Redesigning an antibody Fv against a DUF192 protein

The target is a DUF192 domain-containing protein from Thermanaerothrix.

Target sequence: MPLGIIQNLTRPLEIPLRVRVCSSYWERLRGLMFHPRLAPYEGILLVEPEEGRFQAAIHMLFMRFDIAVVWINRAGRVVDVRHARPWKGIYMPQQPASYILEIHPIHLSHFRVSDEVEITIL

Starting Fv, numbered sequentially along each chain: VH: EVQLQQPGPVLVKPGPSVKISCKASGFNITNYALHWVKQSHGKSLEWIGLVIPAYDIYYYNQQFKGKATLTVDTSSSTAYMDLNSLTSEDSAVYYCTRFNLLNPGKSVWGTGTTVTVSS VL: QIVLTQSPALMAASPGEKVTITCSVSSSISSISLHWYQQKSETSPKPWIYGASNLVSGVPVRFSGSGSGTSYSLTISSMEAEDAATYYCQQSTQVPLTFGGGTKLEIK

Backbone model:
Amino acid sequence: MPLGIIQNLTRPLEIPLRVRVCSSYWERLRGLMFHPRLAPYEGILLVEPEEGRFQAAIHMLFMRFDIAVVWINRAGRVVDVRHARPWKGIYMPQQPASYILEIHPIHLSHFRVSDEVEITIL
Amino acid sequence: EVQLQQPGPVLVKPGPSVKISCKASGFNITNYALHWVKQSHGKSLEWIGLVIPAYDIYYYNQQFKGKATLTVDTSSSTAYMDLNSLTSEDSAVYYCTRFNLLNPGKSVWGTGTTVTVSS
Amino acid sequence: QIVLTQSPALMAASPGEKVTITCSVSSSISSISLHWYQQKSETSPKPWIYGASNLVSGVPVRFSGSGSGTSYSLTISSMEAEDAATYYCQQSTQVPLTFGGGTKLEIK
Repeated sequence: MPLGIIQNLTRPLEIPLRVRVCSSYWERLRGLMFHPRLAPYEGILLVEPEEGRFQAAIHMLFMRFDIAVVWINRAGRVVDVRHARPWKGIYMPQQPASYILEIHPIHLSHFRVSDEVEITIL
Repeated sequence: EVQLQQPGPVLVKPGPSVKISCKASGFNITNYALHWVKQSHGKSLEWIGLVIPAYDIYYYNQQFKGKATLTVDTSSSTAYMDLNSLTSEDSAVYYCTRFNLLNPGKSVWGTGTTVTVSS
Repeated sequence: QIVLTQSPALMAASPGEKVTITCSVSSSISSISLHWYQQKSETSPKPWIYGASNLVSGVPVRFSGSGSGTSYSLTISSMEAEDAATYYCQQSTQVPLTFGGGTKLEIK
């Protein structure tokens, strides 16, 4: 899985996020399932083949910790930010998204709807 | 305002090296990927590589390994590219960029440096 | 690495003609990673279309983009003199970032 580096251009993070990029069906489905923990500036980026609300839905089955979920459209703009908890069902963005950022909950205050982000996939 | 400033045209002889600067203003270069791109006259763009100083990441296009060396001085907010063993094939415009790979309309391009290697 | 092949390399069009430029990608990529640049003489390339089909702010509506997988295109519905330029496709799916060879579009 490629490495992704993410910065918020609107409200810059102290350091950029370092994430694993999940683009295959199985990588996206697995996500962070069965992981014991998440380091503060690490996470995953789900890359959807099409922009949409239903395609960008996530589940929290078999998760062991809370996450911040940041939905980003194809133009690099944040469209939704949610606090997702294990076993609380399925989370769907309020607007269509192409990217789903799953990161440490400390970042819930670091992203807001309409923020512009930069994503570098290595 | 976010800017990447590069030097103007340089004329150099074959053989030695040249170091091209890229001065960033309006943002902290430590926390972004800075890319370098080559464009020979009348030809397409070639990606040289990138640096991400916060993670000490240096990634080179295989065809430029050994030709280009990327460095950064975060205290002066300046990235550098060294081109060694200059030949006429190195004559090109060189850009540093802060790409926005999701929305290229938000990318920041350096002013460009024309390198001419005289024969 | 991902190779982008543009066609044609050179073409000319009269004012009002429909123009189509193609970009063939050596392996399938998501359309969100396929972009187009316009470059005129003695200037840096300008982002033009991003995510295969989205116009950069300020780009005339006569331009459009489409495609998926390995085949993408840029279309000008009605050629104007100011559209004479070289157009490049570019992929951002993975490093090394790669560009197409360019299509030089001239006005007749």

All structures and outcomes here are computed predictions, and none has been measured in the lab.

The first candidate changes heavy Arg98 to Phe in the starting design, our initial reference. The arginine sits in CDR-H3 and makes no consistent contact with the target. Predicted binding is greatly reduced, and the Fv can no longer be placed reliably. Target contacts don't explain this, though the arginine may support the loop's shape.

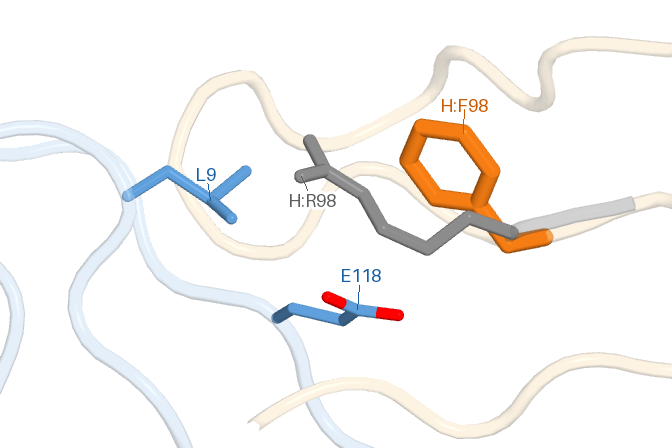
Heavy Arg98 to Phe, overlaid on the reference pose near target Leu9 and Glu118, with the old side chain gray, the new one orange and target residues blue. Throughout, dashed lines are the polar contacts of just the one model drawn; some don't hold up in repeat predictions, and the text doesn't count them.

Next is heavy Asn31 to Tyr in CDR-H1, where the asparagine just brushes target Gln7. This swap is expected to hurt badly. No dependable binding orientation emerges, so we can only suspect that a bulky ring fits poorly here.

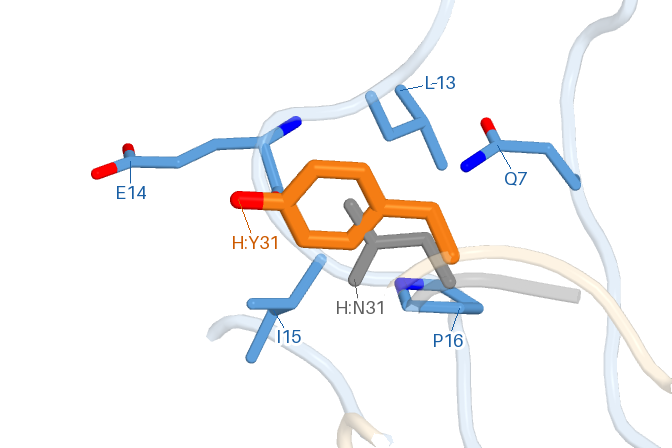
Heavy Asn31 to Tyr, with target Gln7 and Leu13 through Pro16.

In CDR-H2, heavy Ala54 to Val enlarges a residue with no regular partner on the target. Predicted binding is essentially unchanged. The valine reaches target Ile15 and Pro16, but this extra hydrophobic contact apparently adds little, and alanine stays.

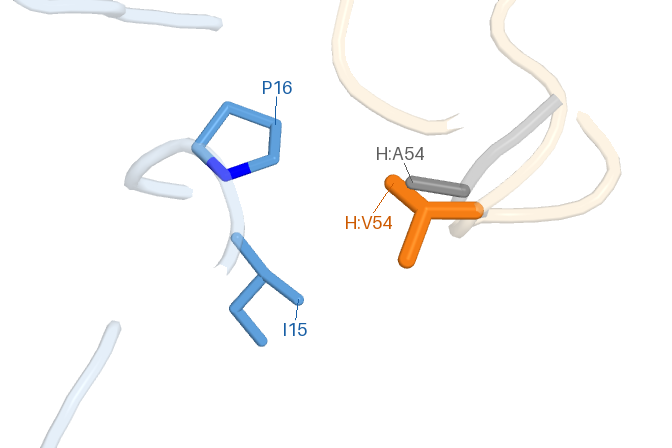
Heavy Ala54 to Val beside target Ile15 and Pro16.

The next candidate pairs heavy Asn31 to Lys with light Ser31 to Thr. The asparagine grazes target Gln7, while the serine, in CDR-L1, has no lasting contact. Predicted affinity increases, and both swaps enter the reference.

Heavy Lys31 hydrogen-bonds through its backbone to target Gln7 and also bonds to the backbone of target Leu9. Light Thr31 only skims target Pro49, and heavy Lys106 loses its salt bridge to target Glu116. The new hydrogen bonds are a plausible source of the gain, but the paired swaps can't be credited separately.

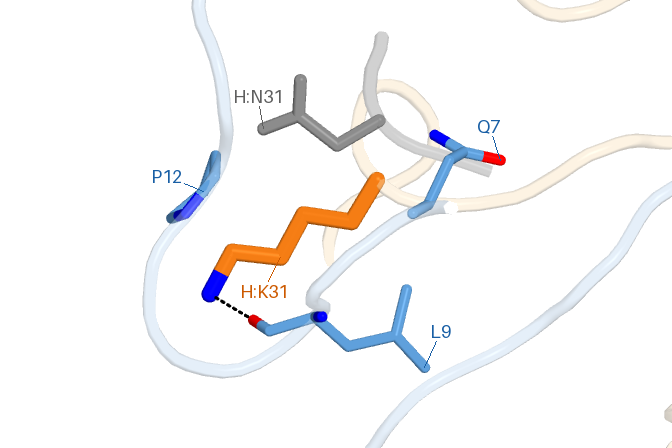
Heavy Asn31 to Lys with target Gln7, Leu9 and Pro12, the earlier binder overlaid on the new pose.

Heavy His35 to Arg comes together with light Thr93 to Asp. The CDR-H1 histidine lightly contacts target Thr120, and the CDR-L3 threonine lies at the edge of target Pro2 and Ile121. Predicted affinity stays about level, so neither is kept.

Heavy Arg35 bonds to the backbone of target Ile121, while light Asp93 makes only glancing contacts. Meanwhile heavy Lys31 loses its bond to target Leu9, and heavy Leu102 comes away from target Gly76 and Val117. Gains and losses may cancel.

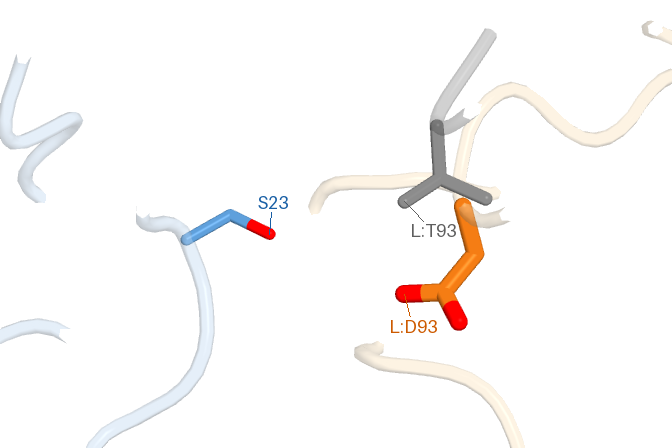
Light Thr93 to Asp near target Ser23, the earlier binder overlaid on the new pose.

Heavy Ile57 to Val trims a carbon from a CDR-H2 side chain resting on target Ile5. The candidate is a much poorer predicted binder, with no trustworthy placement on the target. Valine may be too short to cover that hydrophobic spot, although the contacts hardly account for so large an effect.

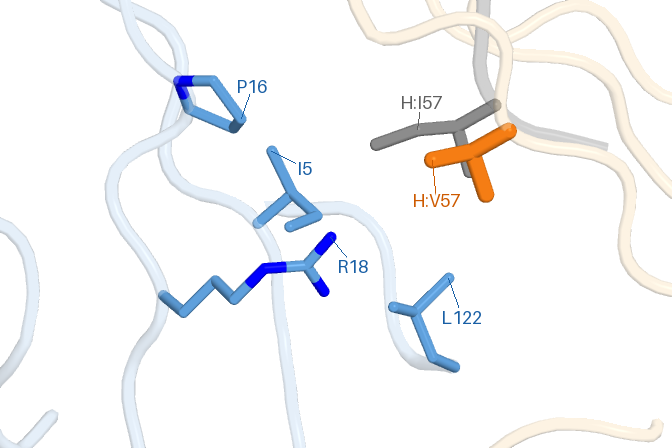
Heavy Ile57 to Val, overlaid on the reference pose with target Ile5, Pro16, Arg18 and Leu122.

Back in CDR-H3, heavy Leu101 to Val alters a residue lying against target Ile119 and Ile121. Predicted binding is improved, and this becomes the reference.

Valine retains the contact with target Ile119, and the backbones of heavy Val101 and Leu102 now hydrogen-bond to target Glu118. Heavy Lys31 also settles against target Leu9. Some packing is lost, including heavy Leu50 on target Leu122 and heavy Ile57 on target Ile5. The benefit probably comes from how the loop's backbone sits along the target strand.

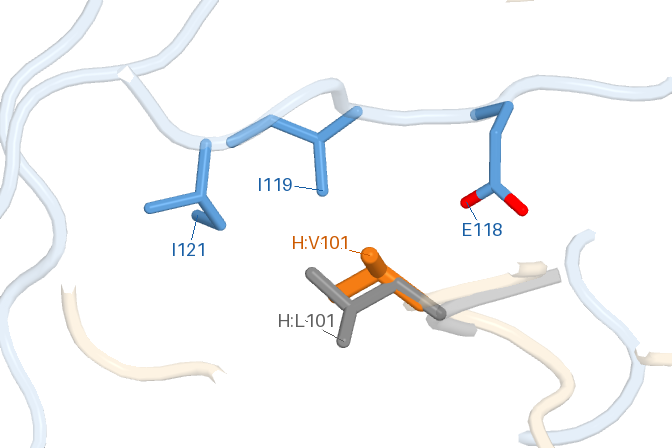
Heavy Leu101 to Val with target Glu118, Ile119 and Ile121.

Heavy Lys31 to Phe replaces the residue that bonds to target Gln7 and Leu9 and leans on the latter. This candidate is predicted to bind far more weakly. Phenylalanine keeps the backbone bond to target Gln7 and meets target Pro12, but gives up Leu9. Its ring has no hydrogen-bond donor, and together with the tyrosine result, this suggests that the site suits a flexible polar side chain better than an aromatic one.

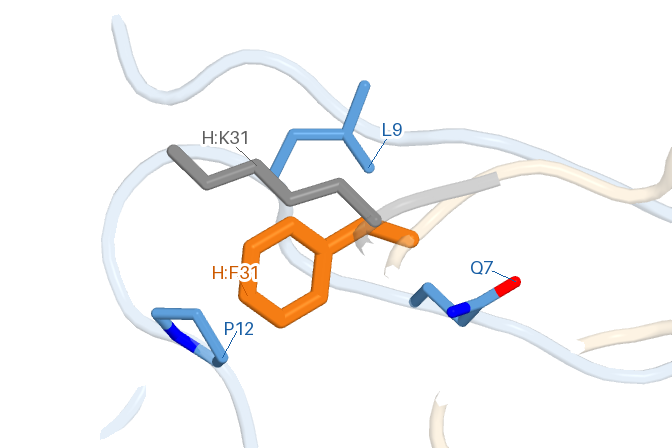
Heavy Lys31 to Phe among target Gln7, Leu9 and Pro12.

Heavy Phe99 to Tyr adds a hydroxyl to a CDR-H3 ring in marginal contact with target Glu118. Predicted affinity decreases. The tyrosine finds no stable partner, and although some CDR-H2 packing returns, heavy Lys31 lets go of target Leu9 and heavy Val101 loses its bond to target Glu118. Making room for the hydroxyl may shift the surrounding loops.

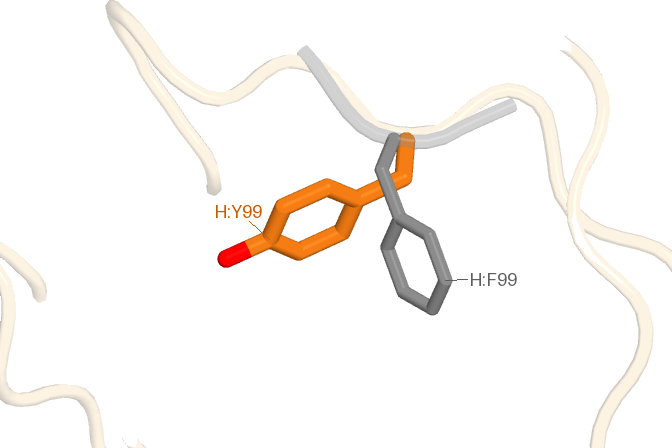
Heavy Phe99 to Tyr, with no target residue near enough to draw.

Heavy Lys31 to Gly removes the side chain that lies along target Leu9. Predicted binding is sharply reduced. The backbone bond to target Gln7 survives, but the Leu9 contacts vanish, as do the bonds from heavy Val101 and Leu102 to target Glu118. Heavy Lys106 regains target Glu116 but comes near the like charge of target Arg77. Since both a ring and no side chain fare badly, the lysine's reach and bonding seem valuable in themselves.

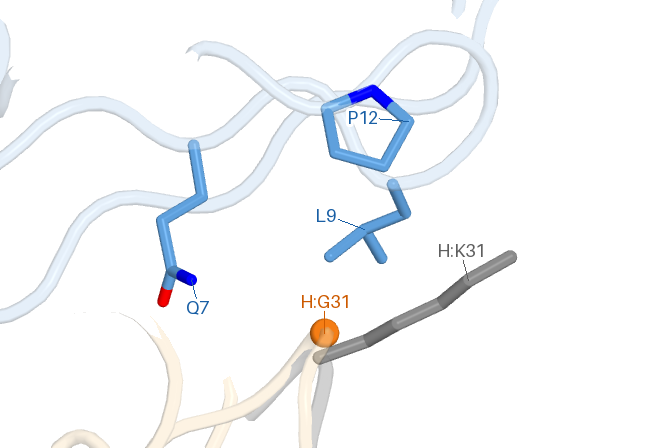
Heavy Lys31 to Gly with target Gln7, Leu9 and Pro12.

Heavy Tyr55 to Phe takes the hydroxyl off a CDR-H2 residue that covers target Ile5, Gln7, Ile15 and Pro16 and hydrogen-bonds to the backbone of target Leu13. The swap is expected to hurt a great deal. The bond disappears, and the ring leaves target Gln7 and Ile15 to sit against Ile5, Pro16 and Arg18. The hydroxyl likely helps hold the ring in position.

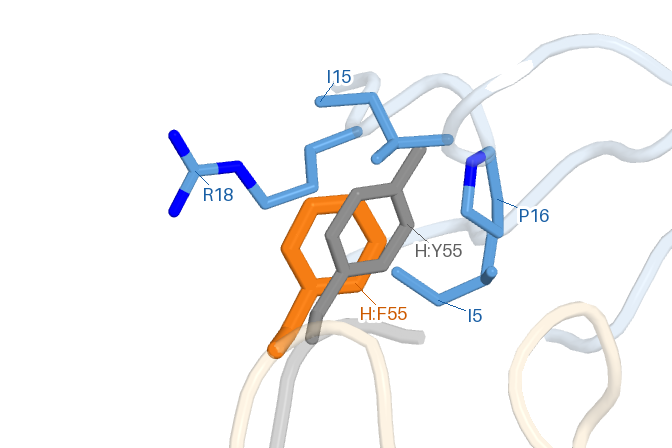
Heavy Tyr55 to Phe with target Ile5, Ile15, Pro16 and Arg18, the earlier binder overlaid on the new pose.

Another candidate combines heavy Tyr55 to Phe with heavy Val101 to Trp. In the reference, the tyrosine spans that same patch, while the valine touches target Ile119 and bonds to Glu118. Predicted binding is roughly unchanged, and the reference stands.

Tryptophan preserves the backbone bond and spreads over target Val47, Ile119 and Ile121. Heavy Phe55 now covers the tyrosine's patch, though without the bond to target Leu13. Compared with heavy Phe55 alone, adding tryptophan recovers a large loss, perhaps by burying more hydrophobic surface. Heavy position 101 evidently need not be small.

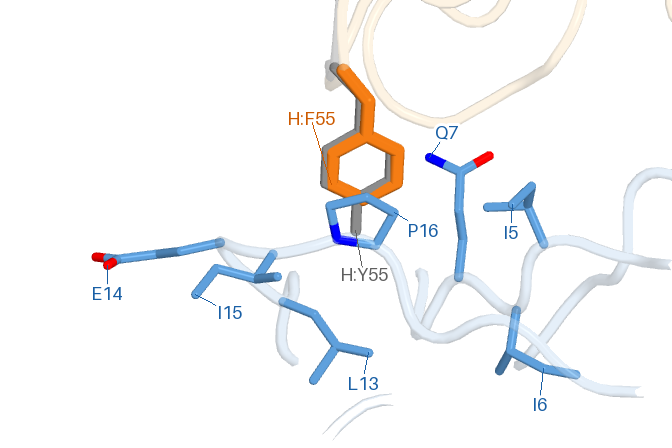
Heavy Tyr55 to Phe in the paired candidate, with target Ile5 through Gln7 and Leu13 through Pro16.

Heavy Ile52 to Thr puts a smaller, polar residue where CDR-H2 meets target Ile5 and Thr120. Predicted affinity holds about steady. Threonine keeps only the Thr120 contact, while the backbone of heavy Asn103 gains a bond to target Glu118, possibly offsetting the lost packing. Isoleucine is retained.

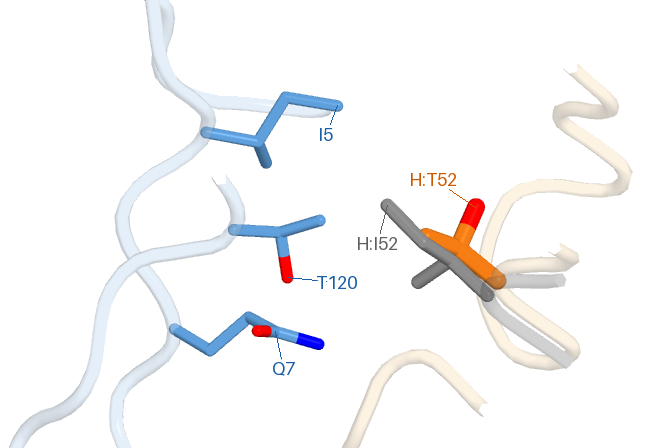
Heavy Ile52 to Thr near target Ile5, Gln7 and Thr120.

Heavy Asn100 to Arg changes a CDR-H3 residue that scarcely reaches target Glu118. The candidate is predicted to bind more tightly and takes over as the reference.

Arginine forms salt bridges with target Glu116 and Glu118 and lies against the latter. A long, positively charged side chain suits these neighboring acids, which probably explains the gain. Heavy Leu50 and Ile57 also recover their packing, and heavy Leu102 trades a backbone bond to target Tyr99 for one to target Gly76.

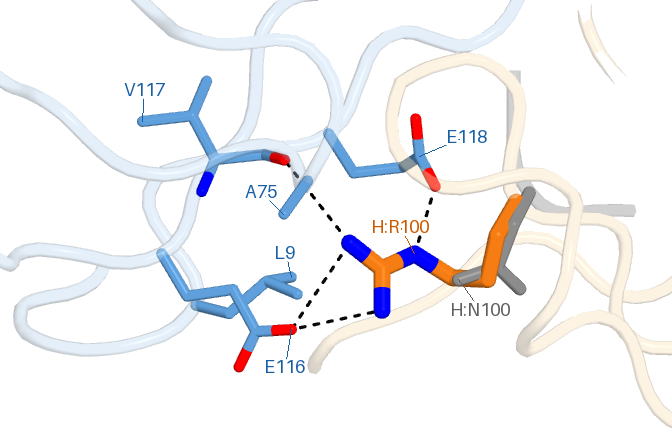
Heavy Asn100 to Arg with target Leu9, Ala75 and Glu116 through Glu118.

In CDR-L1, light Ser30 to Asn lengthens a residue on the fringe of target Val47, Glu48 and Pro49. Predicted binding is about the same, so serine stays. Asparagine brushes those residues and target Ser23, apparently too loosely to matter.

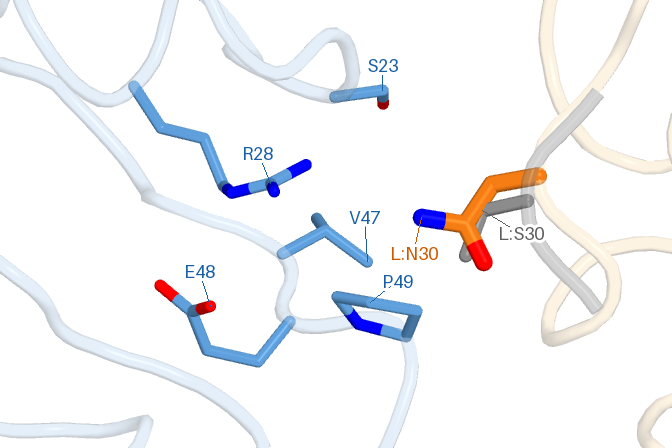
Light Ser30 to Asn near target Ser23, Arg28 and Val47 through Pro49.

Light Ser30 to Asn is then paired with light Ile32 to Leu. The serine has only its faint contacts, whereas the isoleucine rests on target Val47 and Tyr99. The pair is expected neither to help nor to hurt, and is not adopted. Light Leu32 keeps target Tyr99 while light Asn30 takes over Val47, so much the same surface seems to be covered.

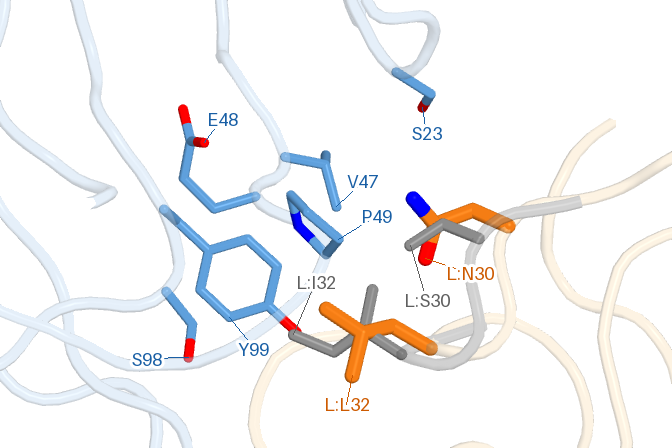
Light Ser30 to Asn and Ile32 to Leu, with target residues including Val47, Pro49 and Tyr99.

The best design overall carries heavy Asn31 to Lys, Asn100 to Arg and Leu101 to Val, plus light Ser31 to Thr. It is a far better predicted binder than the start, and its interface is modelled with confidence.

Final Fv: VH: EVQLQQPGPVLVKPGPSVKISCKASGFNITKYALHWVKQSHGKSLEWIGLVIPAYDIYYYNQQFKGKATLTVDTSSSTAYMDLNSLTSEDSAVYYCTRFRVLNPGKSVWGTGTTVTVSS VL: QIVLTQSPALMAASPGEKVTITCSVSSSISTISLHWYQQKSETSPKPWIYGASNLVSGVPVRFSGSGSGTSYSLTISSMEAEDAATYYCQQSTQVPLTFGGGTKLEIK

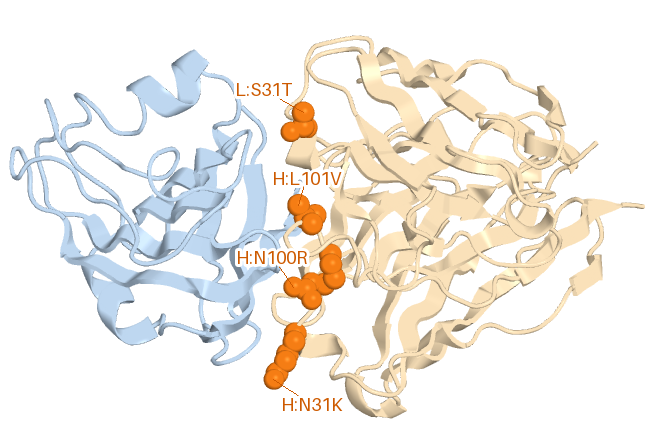
The final complex, with the target pale blue, the binder pale orange and side chains that differ from the start as orange spheres.

For this target, the predictions favor a heavy chain that combines hydrophobic packing with well-placed polar bonds. In CDR-H3, that means arginine at heavy 100 facing target Glu116 and Glu118, followed by hydrophobic residues at 101 and 102 that cover target Ile119 while their backbones bond to Glu118. Valine serves well at heavy 101, and tryptophan looks promising, though it is tried only alongside heavy Phe55.

On the target's N-terminal stretch, the predictions favor lysine at heavy 31 to engage Leu9, tyrosine at heavy 55 to join ring packing with a bond to Leu13, and isoleucine at heavy 57 beside Ile5. The light chain adds hydrophobic cover, with Ile32 on target Val47 and Tyr99 and Val95 on target Ile121 and Leu122, and it tolerates the modest swaps at light 30 and 32.

The predictions argue against aromatics or glycine at heavy 31, against removing the heavy Tyr55 hydroxyl on its own, and against shortening heavy Ile57. They also favor keeping heavy Arg98 and Phe99, which have little direct contact with the target but may position the residues that do.